Researcher: The target is YheE from Bacillaceae: MFSHFQYKSVGLKARKPKWEISFFYQGSYYRALYLHDGQFDWFEPAPPESEQEKLQSQIHELMLFHVYEK

The starting nanobody, numbered sequentially along its chain, is: QVQLVESGGGLVQAGGSLRLSCAASGAAANAPIRTWFRQAPGKEREFVAAVLVRYGTTTYLPSVKGRFTISRDNAKNTVYLQMSSLKPEDTAVYYCGGLRELELGKPDGFDYWGQGTQVTVSS

Computed backbone of the complex, before any changes:
């Protein structure tokens, strides 16, 4: 479970728009670029590899929901 | 040029099932998000289901959740909508669409559209 999820658009003139996302998880703050197809480019420090699949799945659901919440 | 083609519509009795297909070609085959919308006579177009193609993540219109399942076959560039427990209020023309980019706060304005397939559910 993560908290304080934030996102902002970056690289608006880029060929493949990106979002910068951030959140707090288990006492640590993480940041990543979220690419147009849902791929993550983690800033350092990245979450432990054992946690990444779970975190990414939850973030995918959140990001996809925001496309259609209107 | 048509890059998305829907099929599988028809007439079915309430409680019945149908599977819609959406075959993609050209640039539409690379759309990271594939969607189904529907439009009934006299109503605005309504979102039904979406899939984030790379990861298989899905979301659904609440009224169809548990009855409809969106899925994909990446080898065929085809997205399906399995519809079950159909109701007369599901009667509509069903369209598939594709978003070229995930873009928050932009629920309309898809980059690719099909021509639609009619689904009619009789009571």
């Amino acid at each position: 479970m993560f908290s304080h999820f934030q996102y902002k658009s970056v690289g608006l003139k880029a060929r493949k728009p990106k979002w910068e996302i951030s959140f707090f998880y288990q006492g640590s703050y993480y940041r990543a670029l979220y690419l147009h197809d849902g791929q993550f480019d983690w800033f350092e420090p990245a979450p432990p590899e054992s946690e990444q699949e779970k975190l990414q799945s939850q973030i995918h659901e959140l990001m996809l929901f925001h496309v259609y919440e209107k | 040029q048509v890059q998305l083609v829907e099929s599988g519509g028809g007439l079915v009795q309430a409680g019945g099932s149908l599977r819609l297909s959406c075959a993609a070609s050209g640039a539409a085959a690379n759309a990271p998000i594939r969607t189904w919308f529907r439009q009934a006579p006299g109503k605005e177009r309504e979102f039904v289901a979406a899939v984030l193609v790379r990861y298989g993540t899905t979301t659904y219109l609440p009224s169809v959740k548990g009855r409809f399942t969106i899925s994909r076959d990446n080898a065929k560039n085809t997205v399906y909508l399995q519809m079950s427990s159909l109701k007369p209020e599901d009667t509509a023309v069903y369209y598939c669409g594709g978003l070229r980019e995930l873009e928050l706060g932009k629920p309309d304005g898809f980059d690719y559209w099909g021509q639609g397939t009619q689904v009619t559910v009789s009571s």

Modeller: All structures and binding effects discussed here are computed predictions, not measurements.

Researcher: What impact does P32V/P107G have on binding strength?

Modeller: Predicted strength rises sharply, and this variant becomes the baseline. In CDR1, valine packs on the target's D37 as proline did. In CDR3, P107 lay against the target's K70, whereas glycine forms a backbone hydrogen bond with its V67, using an amide hydrogen that proline lacks. The binder's I33, T35 and Y101-site glutamate also gain contacts, though its R54 loses a salt bridge. Neither mutation can be credited separately.

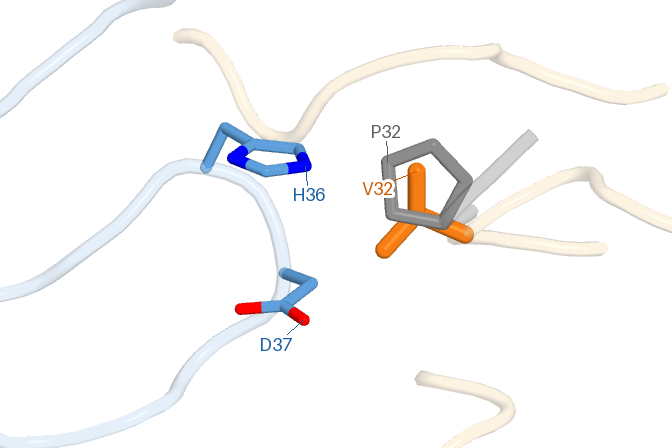
P32V beside the target's H36 and D37, with the old side chain gray, the new one orange and target residues blue. These views use one predicted model apiece and draw its polar contacts as dashes; the text counts only contacts that most of the models share.

Researcher: Where does Y55N land relative to the baseline?

Modeller: Far below it in the predictions. The CDR2 tyrosine covers the target's G38, Q39 and H60. Asparagine keeps only H60, and a new hydrogen bond there apparently cannot replace the broad surface of the ring.

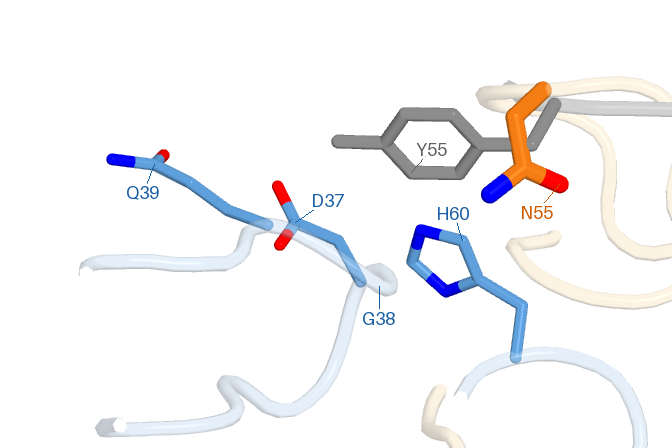
Y55N with the target's D37, G38, Q39 and H60.

Researcher: Does T58S weaken or strengthen the grip?

Modeller: Neither, the modelled grip is essentially unchanged, so the baseline stays. Both side chains only graze the target's L64, suggesting this CDR2 position contributes little. The hydrogen bond from the binder's T35 to the target's Y68 disappears without evident cost.

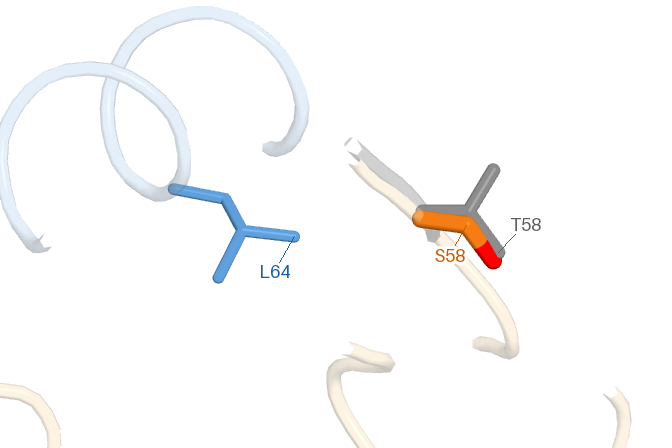
T58S near the target's L64.

Researcher: Which binds more tightly, E101Y or the baseline?

Modeller: E101Y is predicted to, and it is carried forward. Both residues at this CDR3 position touch the target's K16, P17 and H36. With the partners unchanged, the gain may come from an aromatic ring fitting against proline and histidine better than a charged carboxylate does.

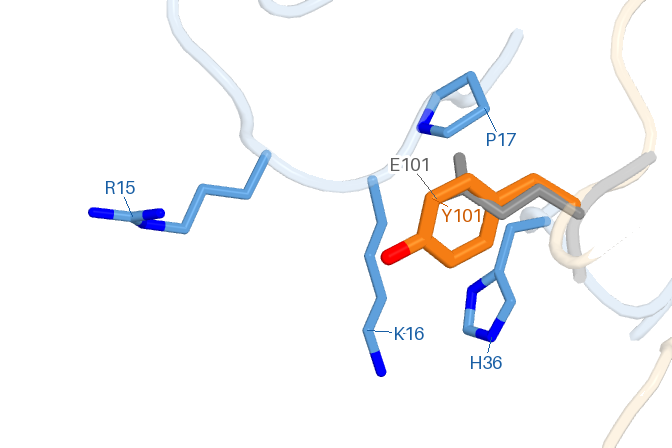
E101Y with the target's R15, K16, P17 and H36.

Researcher: Would ordering L99D/L104F give me a better binder?

Modeller: No, a worse one is expected. In CDR3, position 99 remains marginal, while phenylalanine keeps L104's contacts with the target's Y7, W19, M63 and H66 and adds V67. However, the binder's G105 and G107 lose backbone hydrogen bonds to the target's H66 and V67, respectively. Either the bulkier ring or the new charge could be disturbing the loop.

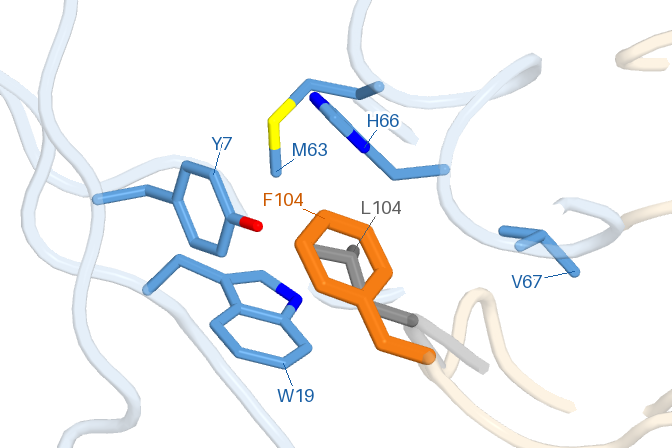
L104F among the target's Y7, W19, M63, H66 and V67.

Researcher: How does A50Y affect binding strength?

Modeller: Computed strength drops steeply. This CDR2 alanine sits against the target's Y68. Tyrosine touches it too, but the pose shifts, and the binder's I33 and T35 lose their hold on Y68. The space there seems too tight for a second ring.

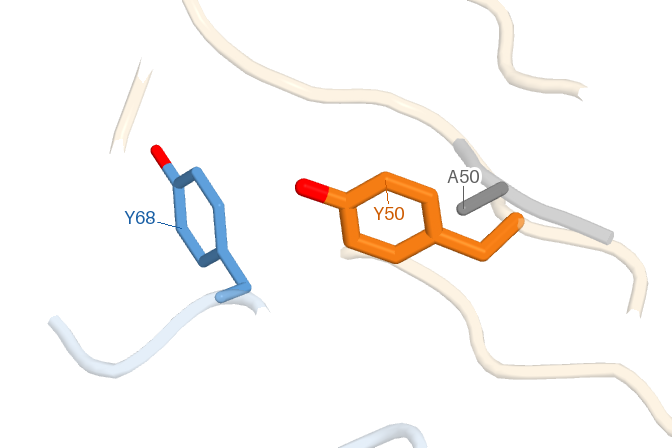
A50Y against the target's Y68.

Researcher: Where does G105V rank against the baseline?

Modeller: It is predicted to fall far below. The CDR3 glycine makes backbone hydrogen bonds with the target's H66 and V67, whereas valine merely brushes V67. The binder's K106 and G107 lose their bonds to V67 too, although its F110 gains contact with the target's Y68. A branched side chain probably resists the backbone shape this loop needs.

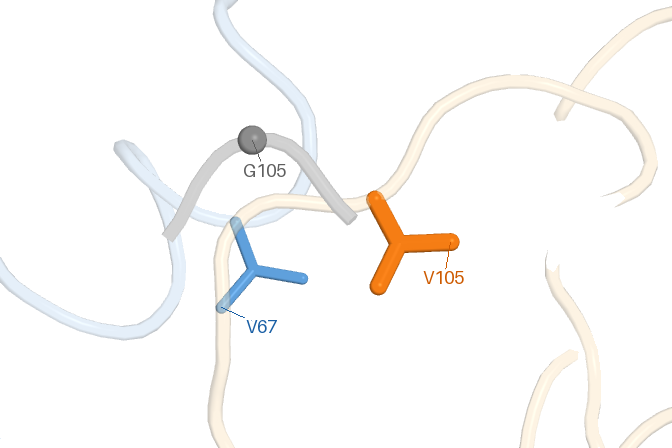
G105V near the target's V67, with the old binder laid onto the new pose.

Researcher: Does L102S tighten or loosen the grip?

Modeller: It loosens the predicted grip greatly. This CDR3 leucine rests on the target's Y34 and V67 while its backbone pairs with H36. Serine yields no reliable pose, so its contacts are unknown, but losing a hydrophobic anchor is a plausible cause.

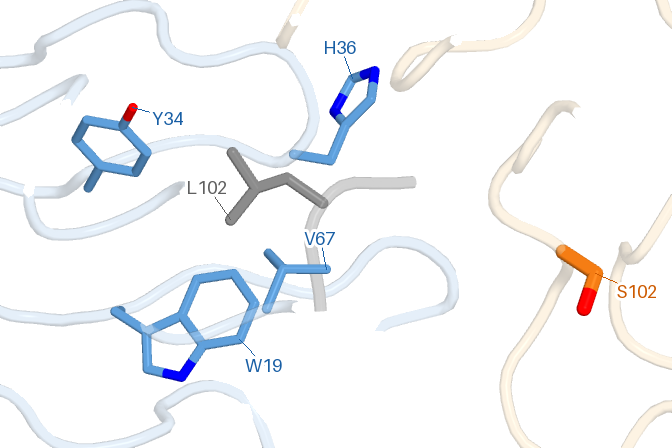
L102S laid onto the earlier design's pose, with the target's W19, Y34, H36 and V67.

Researcher: Between L52F/Y55Q and the baseline, which holds on more tightly?

Modeller: The baseline, by a wide computed margin. In CDR2, phenylalanine extends L52's contact with the target's H60 to L64. Glutamine keeps the target's G38 and H60 and bonds to the D37 backbone, but gives up Q39. Some contacts appear elsewhere, while the binder's I33 leaves the target's V67 and Y68. The result fits a need for the ring at 55, though L52F may share the blame.

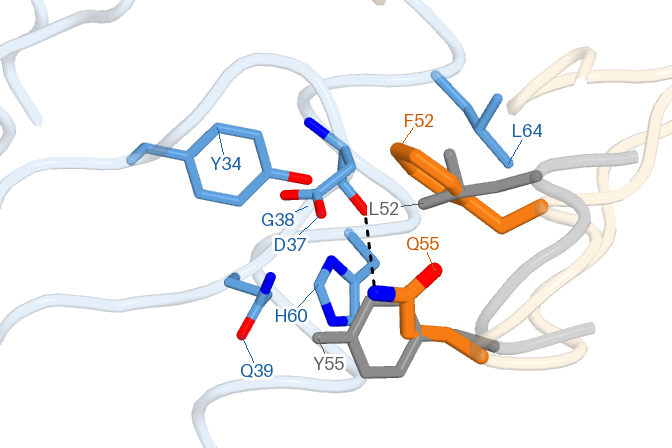
L52F/Y55Q with the target's Y34, D37, G38, Q39, H60 and L64.

Researcher: Would R54T/Y55N be a better binder to order?

Modeller: No, it is predicted to be worse. In the baseline, CDR2's R54 again forms a salt bridge with the target's D37 and also hydrogen-bonds to Q39. Threonine trades these for packing and a bond to D37's backbone, while asparagine again reaches only the target's H60. The penalty is smaller than for Y55N alone, so this does not show that arginine is essential.

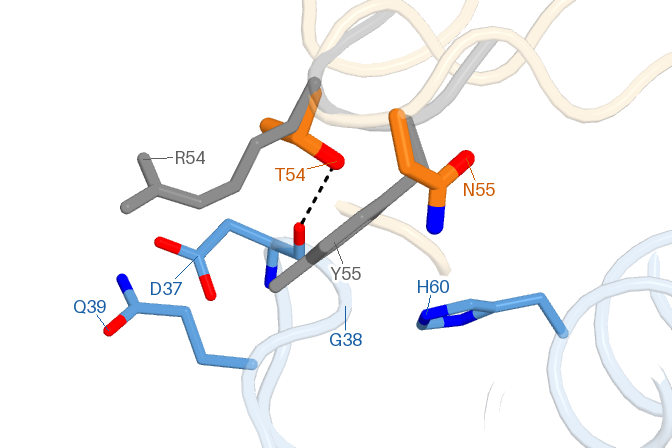
R54T/Y55N with the target's D37, G38, Q39 and H60.

Researcher: What does G105N/K106Y do to binding strength?

Modeller: Modelled strength decreases. Both CDR3 positions keep their backbone hydrogen bonds, 105 to the target's H66 and V67, and 106 to V67. Elsewhere, the binder's Y55 slips off the target's Q39, and its E103 off P17. The local contacts do not explain the decline.

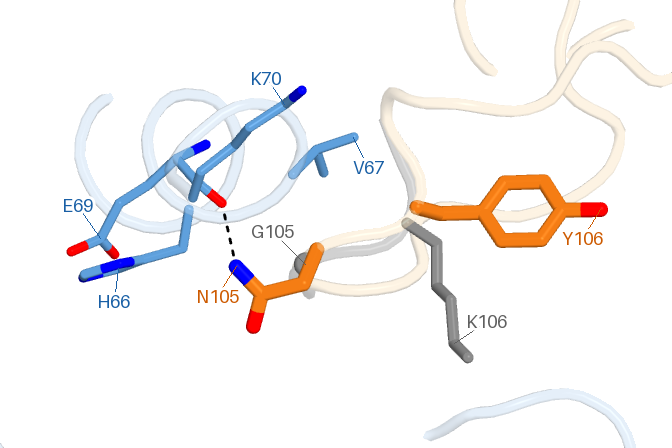
G105N/K106Y with the target's H66, V67, E69 and K70.

Researcher: Where does Y55S/T57E stand relative to the baseline?

Modeller: Far below it in the predictions, with no trustworthy pose. Serine removes the ring covering the target's G38, Q39 and H60. The binder's T57, also in CDR2, normally lies against the target's H60, E61 and L64, where glutamate could be repelled by E61. Either change might be responsible.

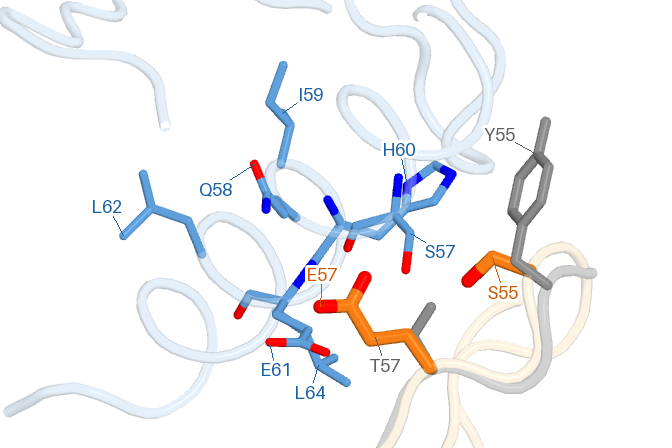
Y55S/T57E laid onto the earlier design's pose, with the target's S57 through L62 and L64.

Researcher: Does A50V/T57Y strengthen or weaken the grip?

Modeller: It is expected to weaken it severely. Valine touches the target's L64 as well as Y68, while tyrosine keeps H60 but exchanges E61 and L64 for the target's S57. Despite gains elsewhere, the binder's I33 and T35 lose Y68, just as with A50Y. That suggests crowding at position 50, although the mutations are not separated here.

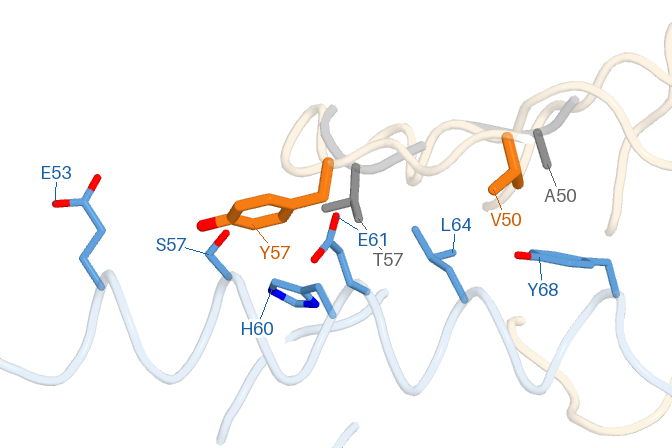
A50V/T57Y with the target's E53, S57, H60, E61, L64 and Y68.

Researcher: Which is the tighter binder, L102Q or the baseline?

Modeller: The baseline is predicted to be much tighter, and the variant has no dependable pose. Glutamine is much closer to leucine in size than serine is, so the patch formed by the target's Y34 and V67 seems to need nonpolar character as well as bulk.

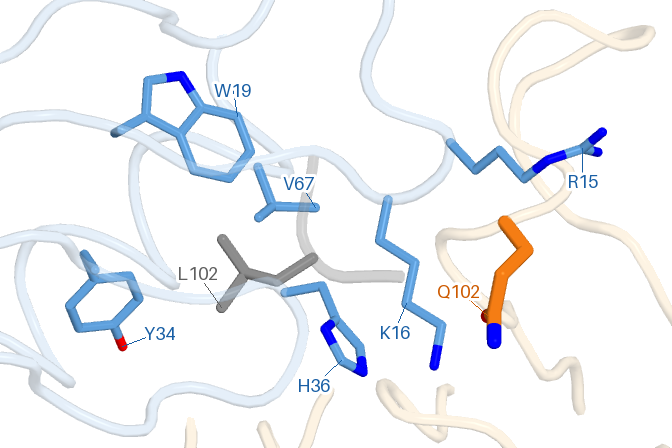
L102Q laid onto the earlier design's pose, with the target's R15, K16, W19, Y34, H36 and V67.

Researcher: Would ordering L99I/L102A get me a better binder?

Modeller: No, a much worse one by prediction. Isoleucine settles against the target's Y68, which L99 hardly reached. Alanine, however, loses the target's Y34, V67 and the H36 backbone bond, and only skims P17 and W19. The binder's I33, T35 and G105 also lose contacts. Given the other mutations at 102, alanine is the likelier cause, being nonpolar but too short.

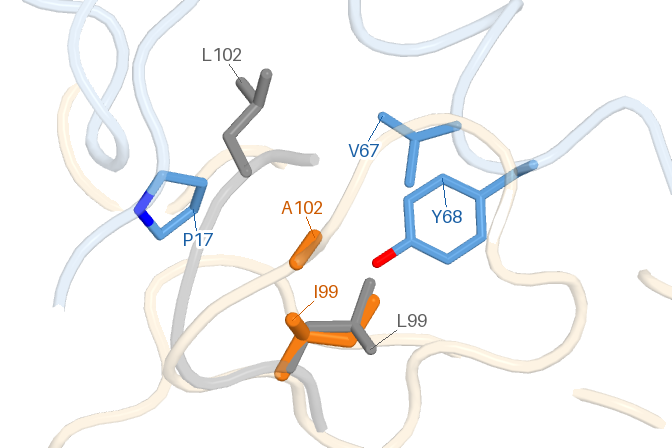
L99I/L102A with the target's P17, V67 and Y68, the old binder laid onto the new pose.

Researcher: What is the effect of G107S on binding strength?

Modeller: Predicted strength falls. Serine keeps the backbone hydrogen bond to the target's V67 and adds contact with Y68 and K70, but the binder's G105 loses its own bond to V67. Even a small side chain may push this stretch of CDR3 out of alignment.

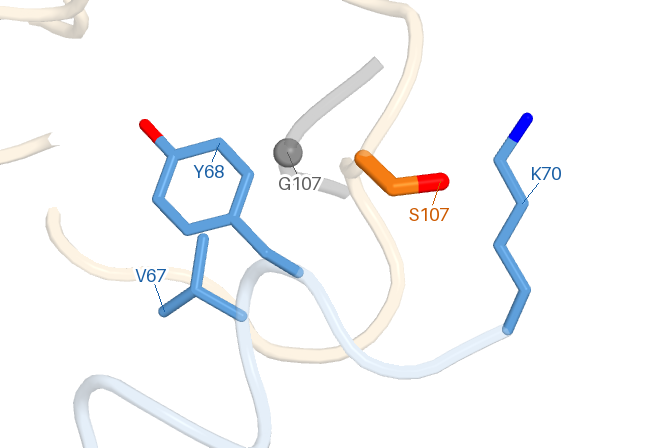
G107S with the target's V67, Y68 and K70.

Researcher: Does L99D/G105T land above or below the baseline?

Modeller: Below it, as computed. Aspartate gains a hydrogen bond to the target's Y68, and the binder's L104 picks up V67. But threonine loses glycine's backbone bonds to the target's H66 and V67, and the binder's K106 loses its bond too. This resembles G105V and points to branching, though L99D may contribute.

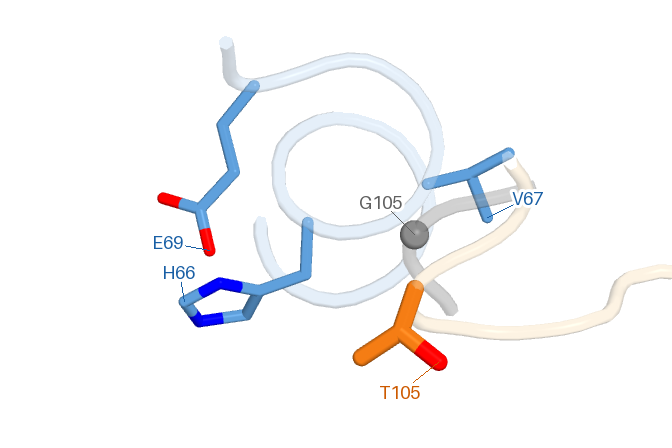
G105T with the target's H66, V67 and E69.

Researcher: Is the grip stronger or weaker with L52F/Y101W?

Modeller: Weaker, in the model. Phenylalanine adds the target's D37 and G38 to H60, and tryptophan adds R15 to K16, P17 and H36. The binder's Y55 loses the target's Q39, perhaps nudged by the larger ring at 52. Touching more residues need not mean a better fit, and the cause remains uncertain.

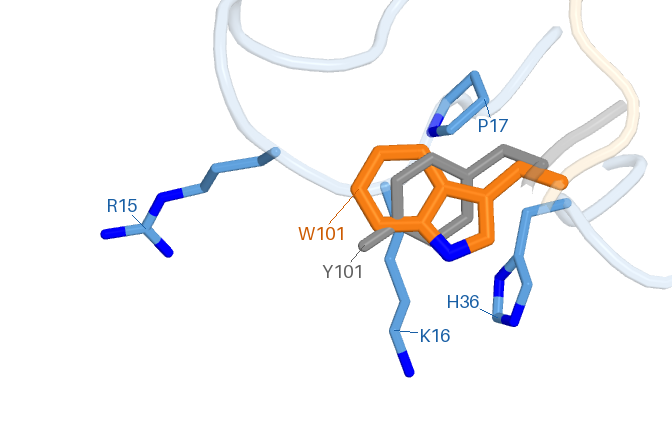
Y101W with the target's R15, K16, P17 and H36.

Researcher: Compare L104P/F110Q with the baseline: which binds more tightly?

Modeller: The variant is predicted to, and it becomes the baseline. Proline keeps leucine's contacts with the target's Y7, W19, M63 and H66. Also in CDR3, F110 had no stable contact, and glutamine only grazes the target's Y68. The binder's L102 gains a backbone hydrogen bond to the target's W19 and packs on M63. Proline may stiffen the loop in a useful shape, but the two mutations' contributions cannot be separated.

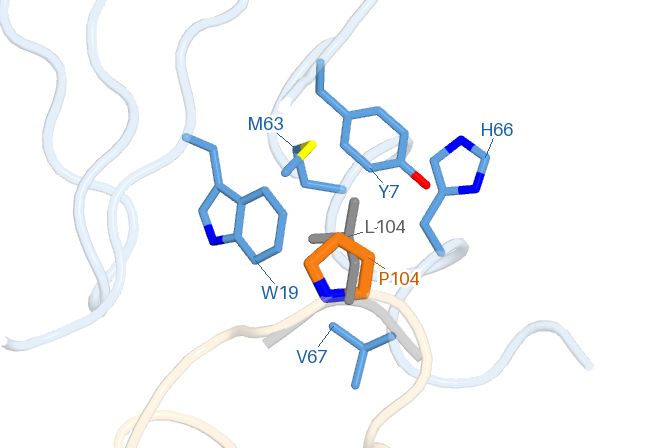
L104P among the target's Y7, W19, M63, H66 and V67.

Researcher: Which design is best overall?

Modeller: P32V/E101Y/L104P/P107G/F110Q, which is predicted to bind far better than the start, with a confidently modelled interface. Its sequence is: QVQLVESGGGLVQAGGSLRLSCAASGAAANAVIRTWFRQAPGKEREFVAAVLVRYGTTTYLPSVKGRFTISRDNAKNTVYLQMSSLKPEDTAVYYCGGLRYLEPGKGDGQDYWGQGTQVTVSS

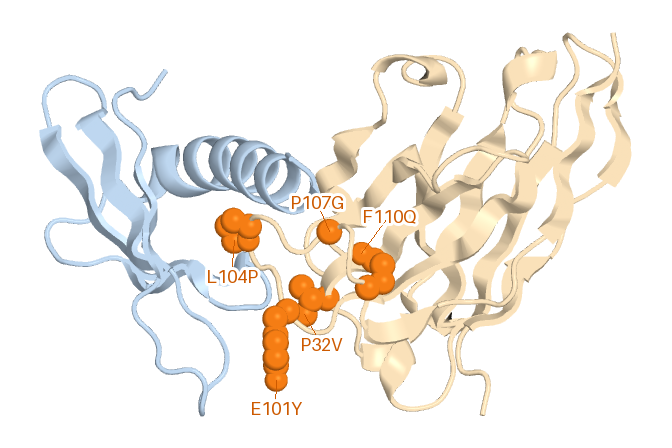
The final complex, with the target pale blue, the binder pale orange and side chains that differ from the start as orange spheres.

Researcher: What does this target want from a binder?

Modeller: In CDR3, the predictions favor leucine at 102 against the target's Y34, M63 and V67, tyrosine at 101 over K16, P17 and H36, and a compact nonpolar residue at 104, beside Y7 and W19. They favor glycines at 105 and 107, where the binder's backbone hydrogen-bonds to the target's helical H66 and V67.

In CDR2, they favor tyrosine at 55 across the target's G38 and H60, and keeping L52 and T57 against that same helix. Alanine at 50 appears to leave room for the target's Y68 to meet the binder's I33, T35 and F47.

They disfavor short or polar residues at 102, small polar replacements at 55, extra bulk at 50 and branching at 105. Added side-chain contacts rarely pay in these predictions when they displace the backbone bonds or packing already in place.